# Reading a minibinder's interface with PyrR

Our target is the bifunctional protein PyrR: MGAAGNTGSSGDSRELMSAADVGRTISRIAHQIIEKTALDGPDGPRVVLLGIPTRGVTLADRLARNIGEYSGVEVGHGALDITLYRDDLMQKPPRPLEATSIPAGGIDDALVILVDDVLYSGRSVRSALDALRDVGRPRVVQLAVLVDRGHRELPLRADYVGKNVPTSRSESVHVLLAEHDGADGVVISR

Our starting design is a minibinder of 63 residues: RRLLEASFEQIEENGKIYYLYTIEYEEDGKTKELHRKVKYKQTDTGKLIRKRLLDFREEFLAQ

In silico complex, binder last:
Amino acid sequence: MGAAGNTGSSGDSRELMSAADVGRTISRIAHQIIEKTALDGPDGPRVVLLGIPTRGVTLADRLARNIGEYSGVEVGHGALDITLYRDDLMQKPPRPLEATSIPAGGIDDALVILVDDVLYSGRSVRSALDALRDVGRPRVVQLAVLVDRGHRELPLRADYVGKNVPTSRSESVHVLLAEHDGADGVVISR
Amino acid sequence: RRLLEASFEQIEENGKIYYLYTIEYEEDGKTKELHRKVKYKQTDTGKLIRKRLLDFREEFLAQ
Repeated sequence: MGAAGNTGSSGDSRELMSAADVGRTISRIAHQIIEKTALDGPDGPRVVLLGIPTRGVTLADRLARNIGEYSGVEVGHGALDITLYRDDLMQKPPRPLEATSIPAGGIDDALVILVDDVLYSGRSVRSALDALRDVGRPRVVQLAVLVDRGHRELPLRADYVGKNVPTSRSESVHVLLAEHDGADGVVISR
Repeated sequence: RRLLEASFEQIEENGKIYYLYTIEYEEDGKTKELHRKVKYKQTDTGKLIRKRLLDFREEFLAQ
């Protein structure tokens, strides 16, 4: 039967995380956040999750819901568009891909957790840190990512990592979320 | 009344770009919104566009 051209393992995409893996991993990260921040303790910090668009926002929404469910503490969440803060020359207008939204309490004196789907060079996280300063003064900033694929170009790391995946620079990592892609998963392709 | 969210997004009307700032708040058990529409100028920086959100939020809270 003529399936030989779709082997997947020799240059096509392959699955790194099933939908079940993604769900379990998001649940684990939510538990890790609760434990490490002690947000449900007597003097727990005010935690705010800000997603980096597009899939980071969806992940932040899911994490906030899980944290509320697991801890009984409602955490704020929103979105932080980074296209308005780029390393490019200021000679051309930026165009945001997503809205920026800040929950009621703002981010001043909060423990902010930036949420992204894939950590690669770290440059999008740097842009998010710069944009964050335009909208408030958090006390602490942490980073959560579903996948760390390596190849950092800046001295930063995530505080919460779903899966560490060694990759070559020629490979692409794609996070799929049902809200955007019809199914959850993580795939790698060449 | 209680602030729920402060946000902005880019919109286009009649071929022109605007930033629509929204304050979402609760009053008498109902969710309500305030809007401020600002026309995009090529001299606007991301810093200025984001600062307008903070300013709108602070104006609402100072009320």

Let's look at the site. The binder's first strand lies along a PyrR strand and its adjoining loop, with Leu4, Ala6 and Phe8 forming backbone hydrogen bonds to the target's Ala104, Ile102 and Thr100. The binder's first helix faces PyrR's Leu84, Ala131, Asp134 and Val135. Throughout, residues numbered above 63 belong to the target, and the others to the binder.

Every structure and binding outcome here is computed, and none is measured. We compare each mutant with the template, meaning the best design so far.

## Leu3Phe

Leu3Phe is expected to reduce affinity sharply. Leu3, on the first strand, rests against PyrR's Ala104, and with phenylalanine there is no reliable model of the complex. Perhaps the ring is too bulky for this spot. We keep leucine.

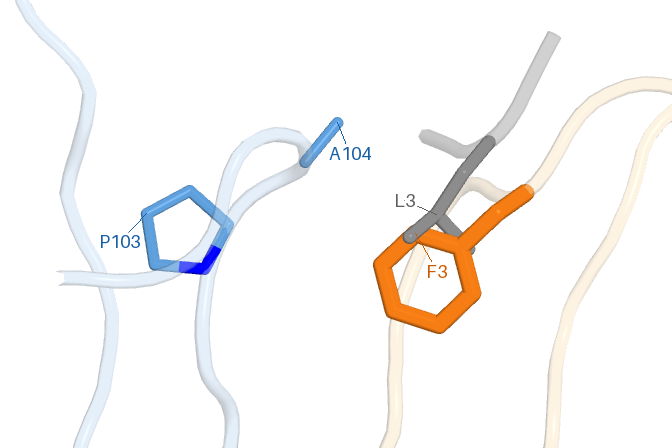
Leu3Phe is shown near Pro103 and Ala104, with the old side chain gray, the new one orange and target residues blue. Dashes in these pictures mark polar contacts in a single prediction; some don't hold up in repeat predictions, and the text doesn't count them.

## Gln10Val

The Gln10Val mutant is expected to be a weaker binder. Further along the strand, Gln10 only grazes the target loop from Pro94 to Pro96, yet the mutant cannot be placed with confidence. Such light contacts don't explain the loss, and glutamine stays.

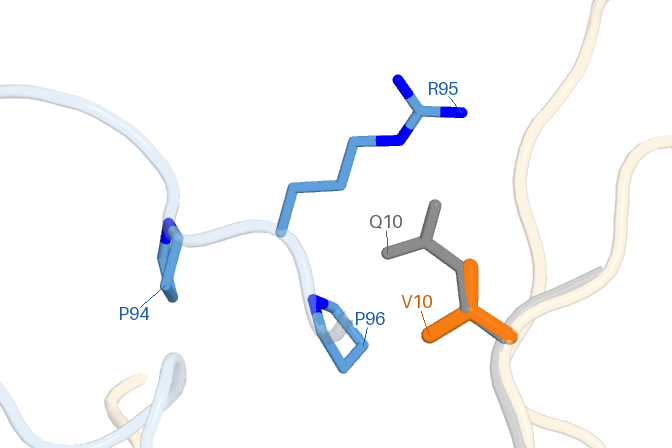
Gln10Val is laid onto the template's pose beside PyrR's Pro94, Arg95 and Pro96.

## Glu5Asp

With Glu5Asp, predicted binding is reduced. Glutamate lies against PyrR's Ser101, while aspartate, one carbon shorter, hydrogen-bonds to it. Packing may be worth more at this strand position than a polar bond that competes with water. The template stands.

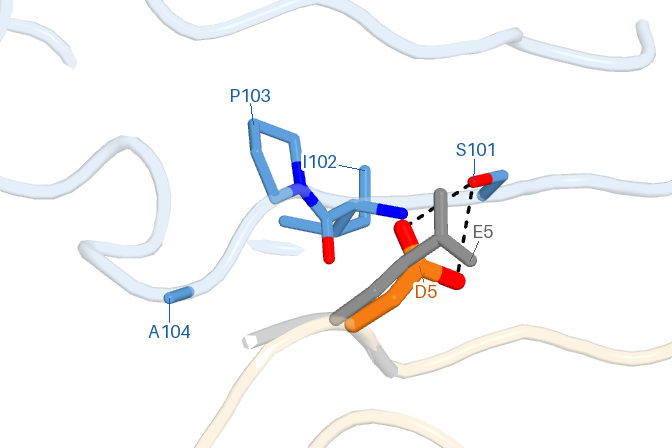
Glu5Asp appears with PyrR's Ser101 through Ala104.

## Ala6Gln and Ser7His

Together, Ala6Gln and Ser7His are predicted to be very damaging. Ala6 pairs its backbone with the target's Ile102, and Ser7 contacts Ser101. The mutant has no dependable pose, possibly because larger side chains crowd the paired strands. We can't single out either substitution, and we take neither.

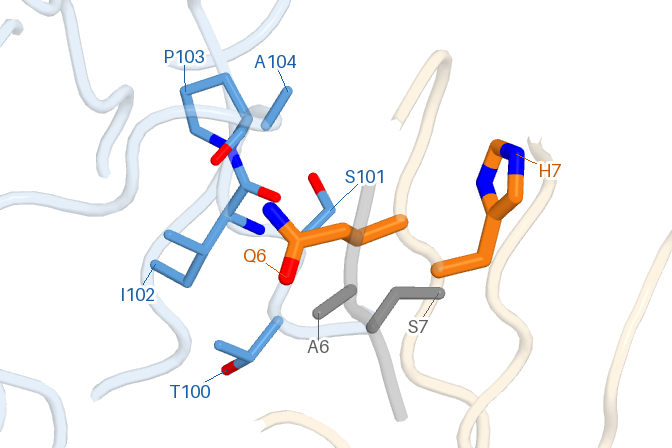
Ala6Gln and Ser7His are overlaid on the template's pose along PyrR's Thr100 through Ala104.

## Arg57Asn

The Arg57Asn mutant is predicted to bind far more weakly. Arginine reaches from the binder's helix to hydrogen-bond with the backbone of PyrR's Ala104 and Gly105. Asparagine is probably too short to span that gap, though the mutant's placement is uncertain. Arginine remains.

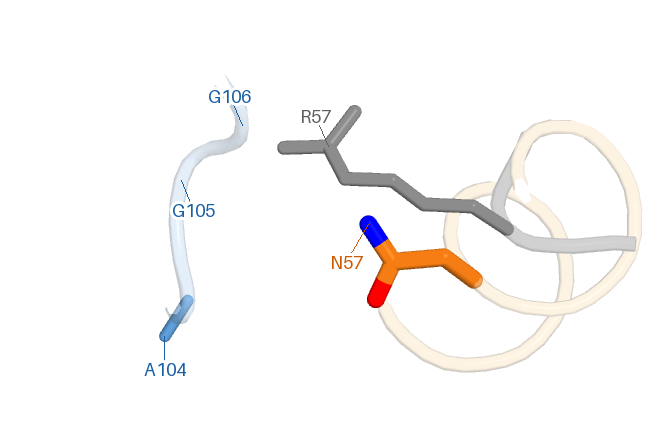
Arg57Asn is drawn with PyrR's Ala104, Gly105 and Gly106.

## Tyr40Trp and Gly46Tyr

Combining Tyr40Trp with Gly46Tyr is expected to reduce affinity. Tyr40, in a loop, brushes the target's Pro93 and Pro94, and Gly46, in the helix, brushes Leu84 and Asp134. No trustworthy pose emerges afterward. A ring may not fit where glycine sits, but either substitution could be responsible, and both are dropped.

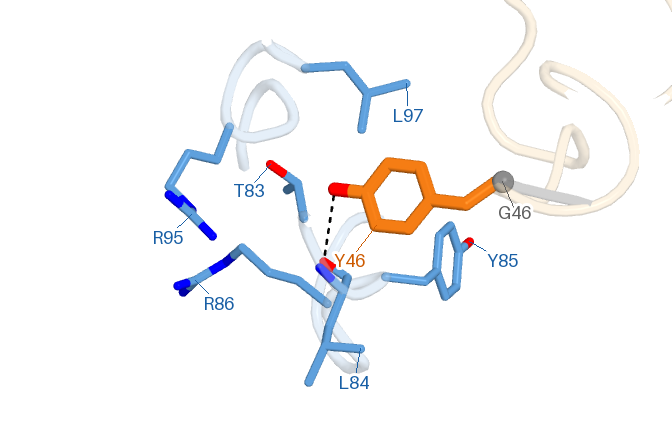
Gly46Tyr is shown among target residues including Leu84, Tyr85 and Arg86.

## Leu4Phe and Arg57Ile

For Leu4Phe with Arg57Ile, predicted binding is greatly reduced. Both original residues hydrogen-bond to PyrR's Ala104, Leu4 through its backbone and Arg57 through its side chain, and the mutant's contacts can't be read reliably. Isoleucine's side chain cannot donate a hydrogen bond, so after Arg57Asn we may suspect position 57, although this pair doesn't isolate it. Neither goes forward.

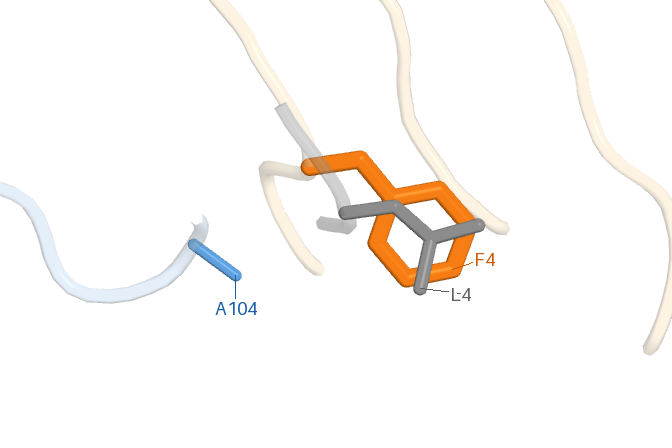
Leu4Phe appears beside PyrR's Ala104.

## Glu5Met and Phe8Val

Glu5Met and Phe8Val are jointly predicted to be advantageous. Where glutamate packs against the target's Ser101, methionine extends over Ile102 and Pro103 as well, a plausible match for a long nonpolar chain. Val8 gives up phenylalanine's packing against Leu84 and Thr100 but keeps the backbone bond to Thr100.

Elsewhere, Gln10 gains a hydrogen bond to the backbone of PyrR's Leu97, and Arg57 loses its bond to Gly105. We can't divide the credit, and both substitutions enter the template.

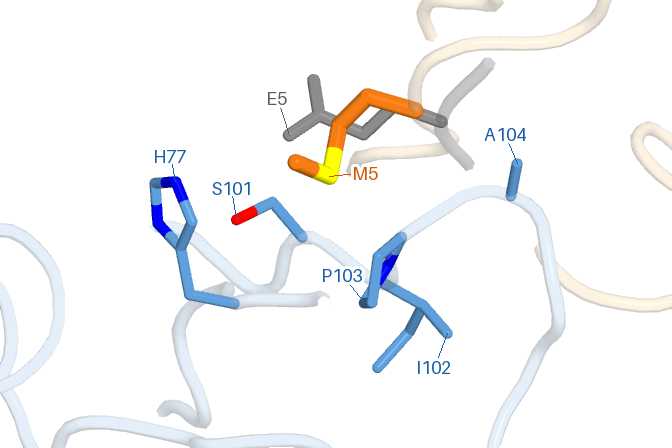
Glu5Met is drawn with PyrR's His77 and Ser101 through Ala104.

## Leu54Met

Leu54Met is expected to enhance affinity. At this helix position both residues lean on the target's Val135, so the contacts alone don't tell us why. Flexible, unbranched methionine may settle more comfortably against the valine. We carry Met54 forward.

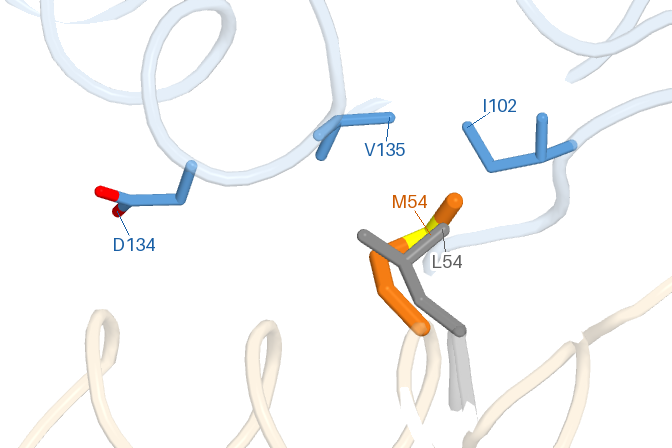
Leu54Met is shown with PyrR's Ile102, Asp134 and Val135.

## Leu53Trp

With Leu53Trp, the design is expected to be a much weaker binder. In the template, Leu53 sits against PyrR's Thr100, while the mutant finds no convincing pose. Tryptophan likely needs more room than there is between our helix and the target's strand. Leucine stays.

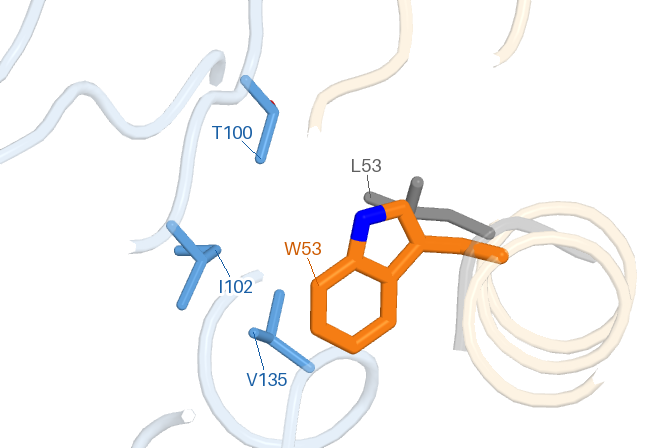
Leu53Trp appears near PyrR's Thr100, Ile102 and Val135.

## Thr43Ser and Met54Ile

The pairing of Thr43Ser and Met54Ile is predicted to be damaging. Loop position 43 has no lasting target contact either way, and Ile54 still meets Val135, but the binder's Lys47 loses its salt bridge to PyrR's Asp134. Branched isoleucine might shift the helix, though we can't exclude an effect of the serine. We retain the template.

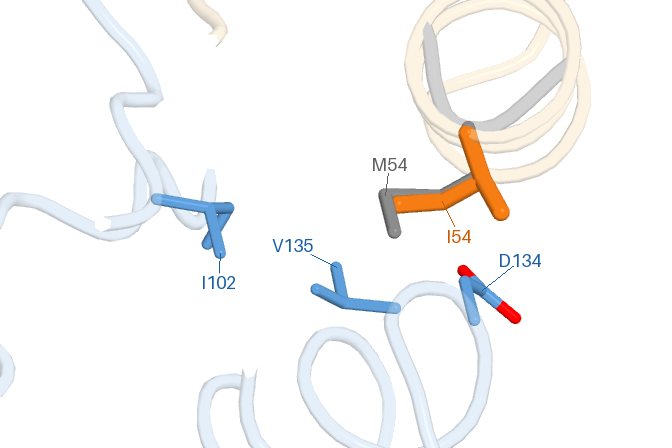
Met54Ile is drawn beside PyrR's Ile102, Asp134 and Val135.

## Arg50Met

The Arg50Met mutant is predicted to bind far more tightly. Arg50, on the helix, hydrogen-bonds to the backbone of the target's Asp81, forms a salt bridge with Asp134, and packs against Ala131, Asp134 and Val135. Methionine gives up the polar bonds and Ala131, keeps the other packing, and adds Tyr85 and Thr100. The backbones of Gly46 and Lys47 also gain hydrogen bonds to PyrR's Tyr85.

Why might giving up a salt bridge pay? One reading is that enclosing a charge here costs more than its bonds return, while methionine suits the nonpolar surfaces and leaves room for Tyr85. Met50 joins the template.

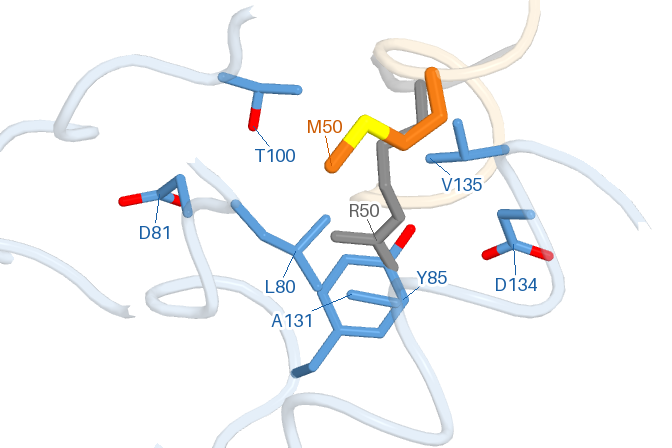
Arg50Met is shown among target residues including Asp81, Tyr85, Thr100, Asp134 and Val135.

## Leu4Tyr

Leu4Tyr is predicted to be tolerated, with no clear gain. The bond to PyrR's Ala104 persists, as we might expect of a backbone contact. That a ring fits here adds to our suspicion of Arg57Ile in the earlier pair. We keep Leu4.

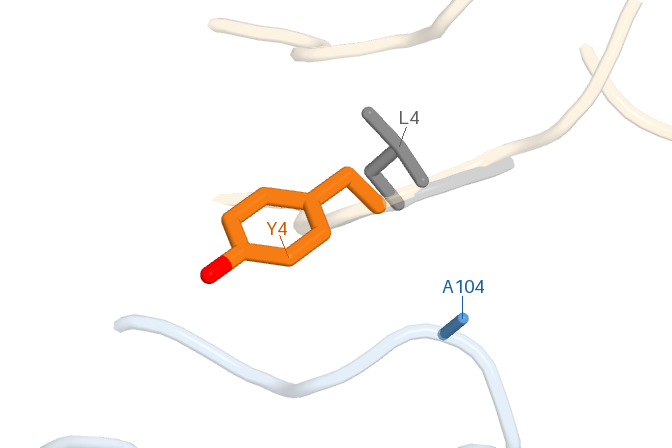
Leu4Tyr appears next to PyrR's Ala104.

## Asp44Ile

After Asp44Ile, predicted binding is essentially unchanged. Either loop residue merely skims the target's Leu84, probably too lightly for a hydrophobic side chain to help. Aspartate remains.

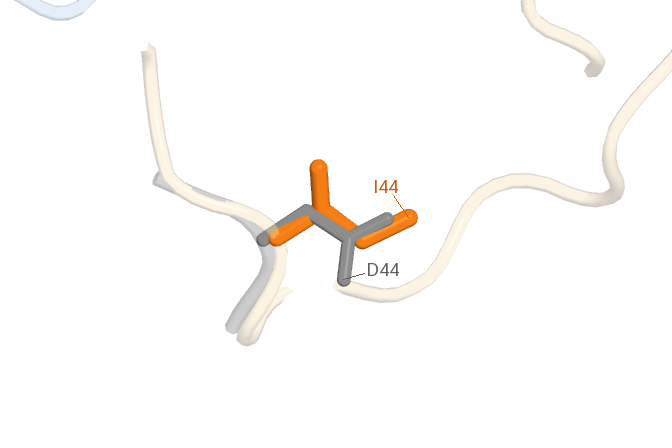
Asp44Ile is shown with no target residue close enough to draw.

## Thr45Phe

The Thr45Phe mutant is predicted to bind more weakly. Like threonine, phenylalanine makes only glancing contact with PyrR's Leu84, and the salt bridge from Lys47 to Asp134 disappears. Bulk in this loop may disturb the neighboring helix, so the substitution is left behind.

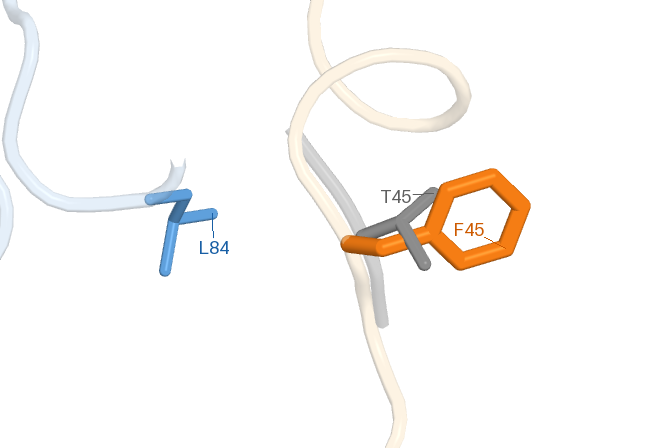
Thr45Phe is drawn near PyrR's Leu84.

## Gln42Lys

Gln42Lys leaves predicted binding about the same. Neither loop residue holds a consistent contact with the target, which presumably gives the added charge little to act on. The template is unchanged.

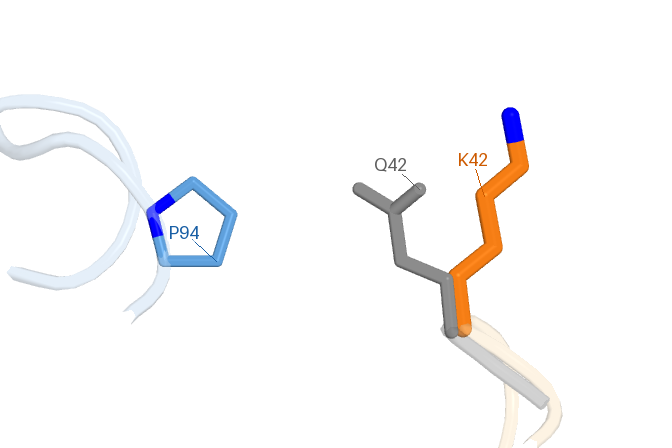
Gln42Lys appears with PyrR's Pro94.

## Glu5Met, Phe8Val, Arg50Met and Leu54Met together

The best design carries these four substitutions. Its interface is modelled with confidence, and it is expected to be a much stronger binder than the starting design.

Here is its sequence: RRLLMASVEQIEENGKIYYLYTIEYEEDGKTKELHRKVKYKQTDTGKLIMKRLMDFREEFLAQ

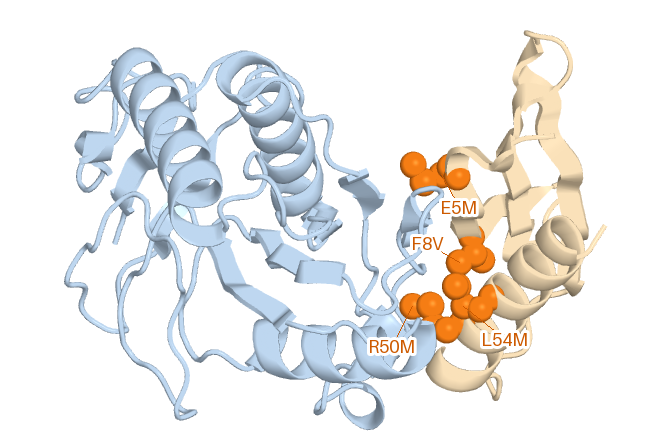
The whole final complex shows PyrR in pale blue and the binder in pale orange, with side chains that differ from the start as orange spheres.

So what does PyrR want from a binder? The predictions favor a strand whose backbone at positions 4, 6 and 8 pairs with the target's Ala104, Ile102 and Thr100. Along it, they favor leucine at 3, small residues at 6 and 7, and methionine at 5 together with valine at 8. Glutamine at 10 reaches the backbone of PyrR's Leu97, while position 4 accepts leucine or tyrosine.

On the helix, they favor flexible nonpolar side chains: methionine at 54 against the target's Val135 and, above all, methionine at 50 among Tyr85, Thr100 and Val135. Long, positively charged residues flank that patch, with Lys47 bridging to Asp134 and Arg57 reaching the backbone of Ala104.

They offer no reward for the loop substitutions at 42 and 44. And they argue against shortening the side chains at 5 or 57, or placing large rings at 3, 45, 53 and possibly 46.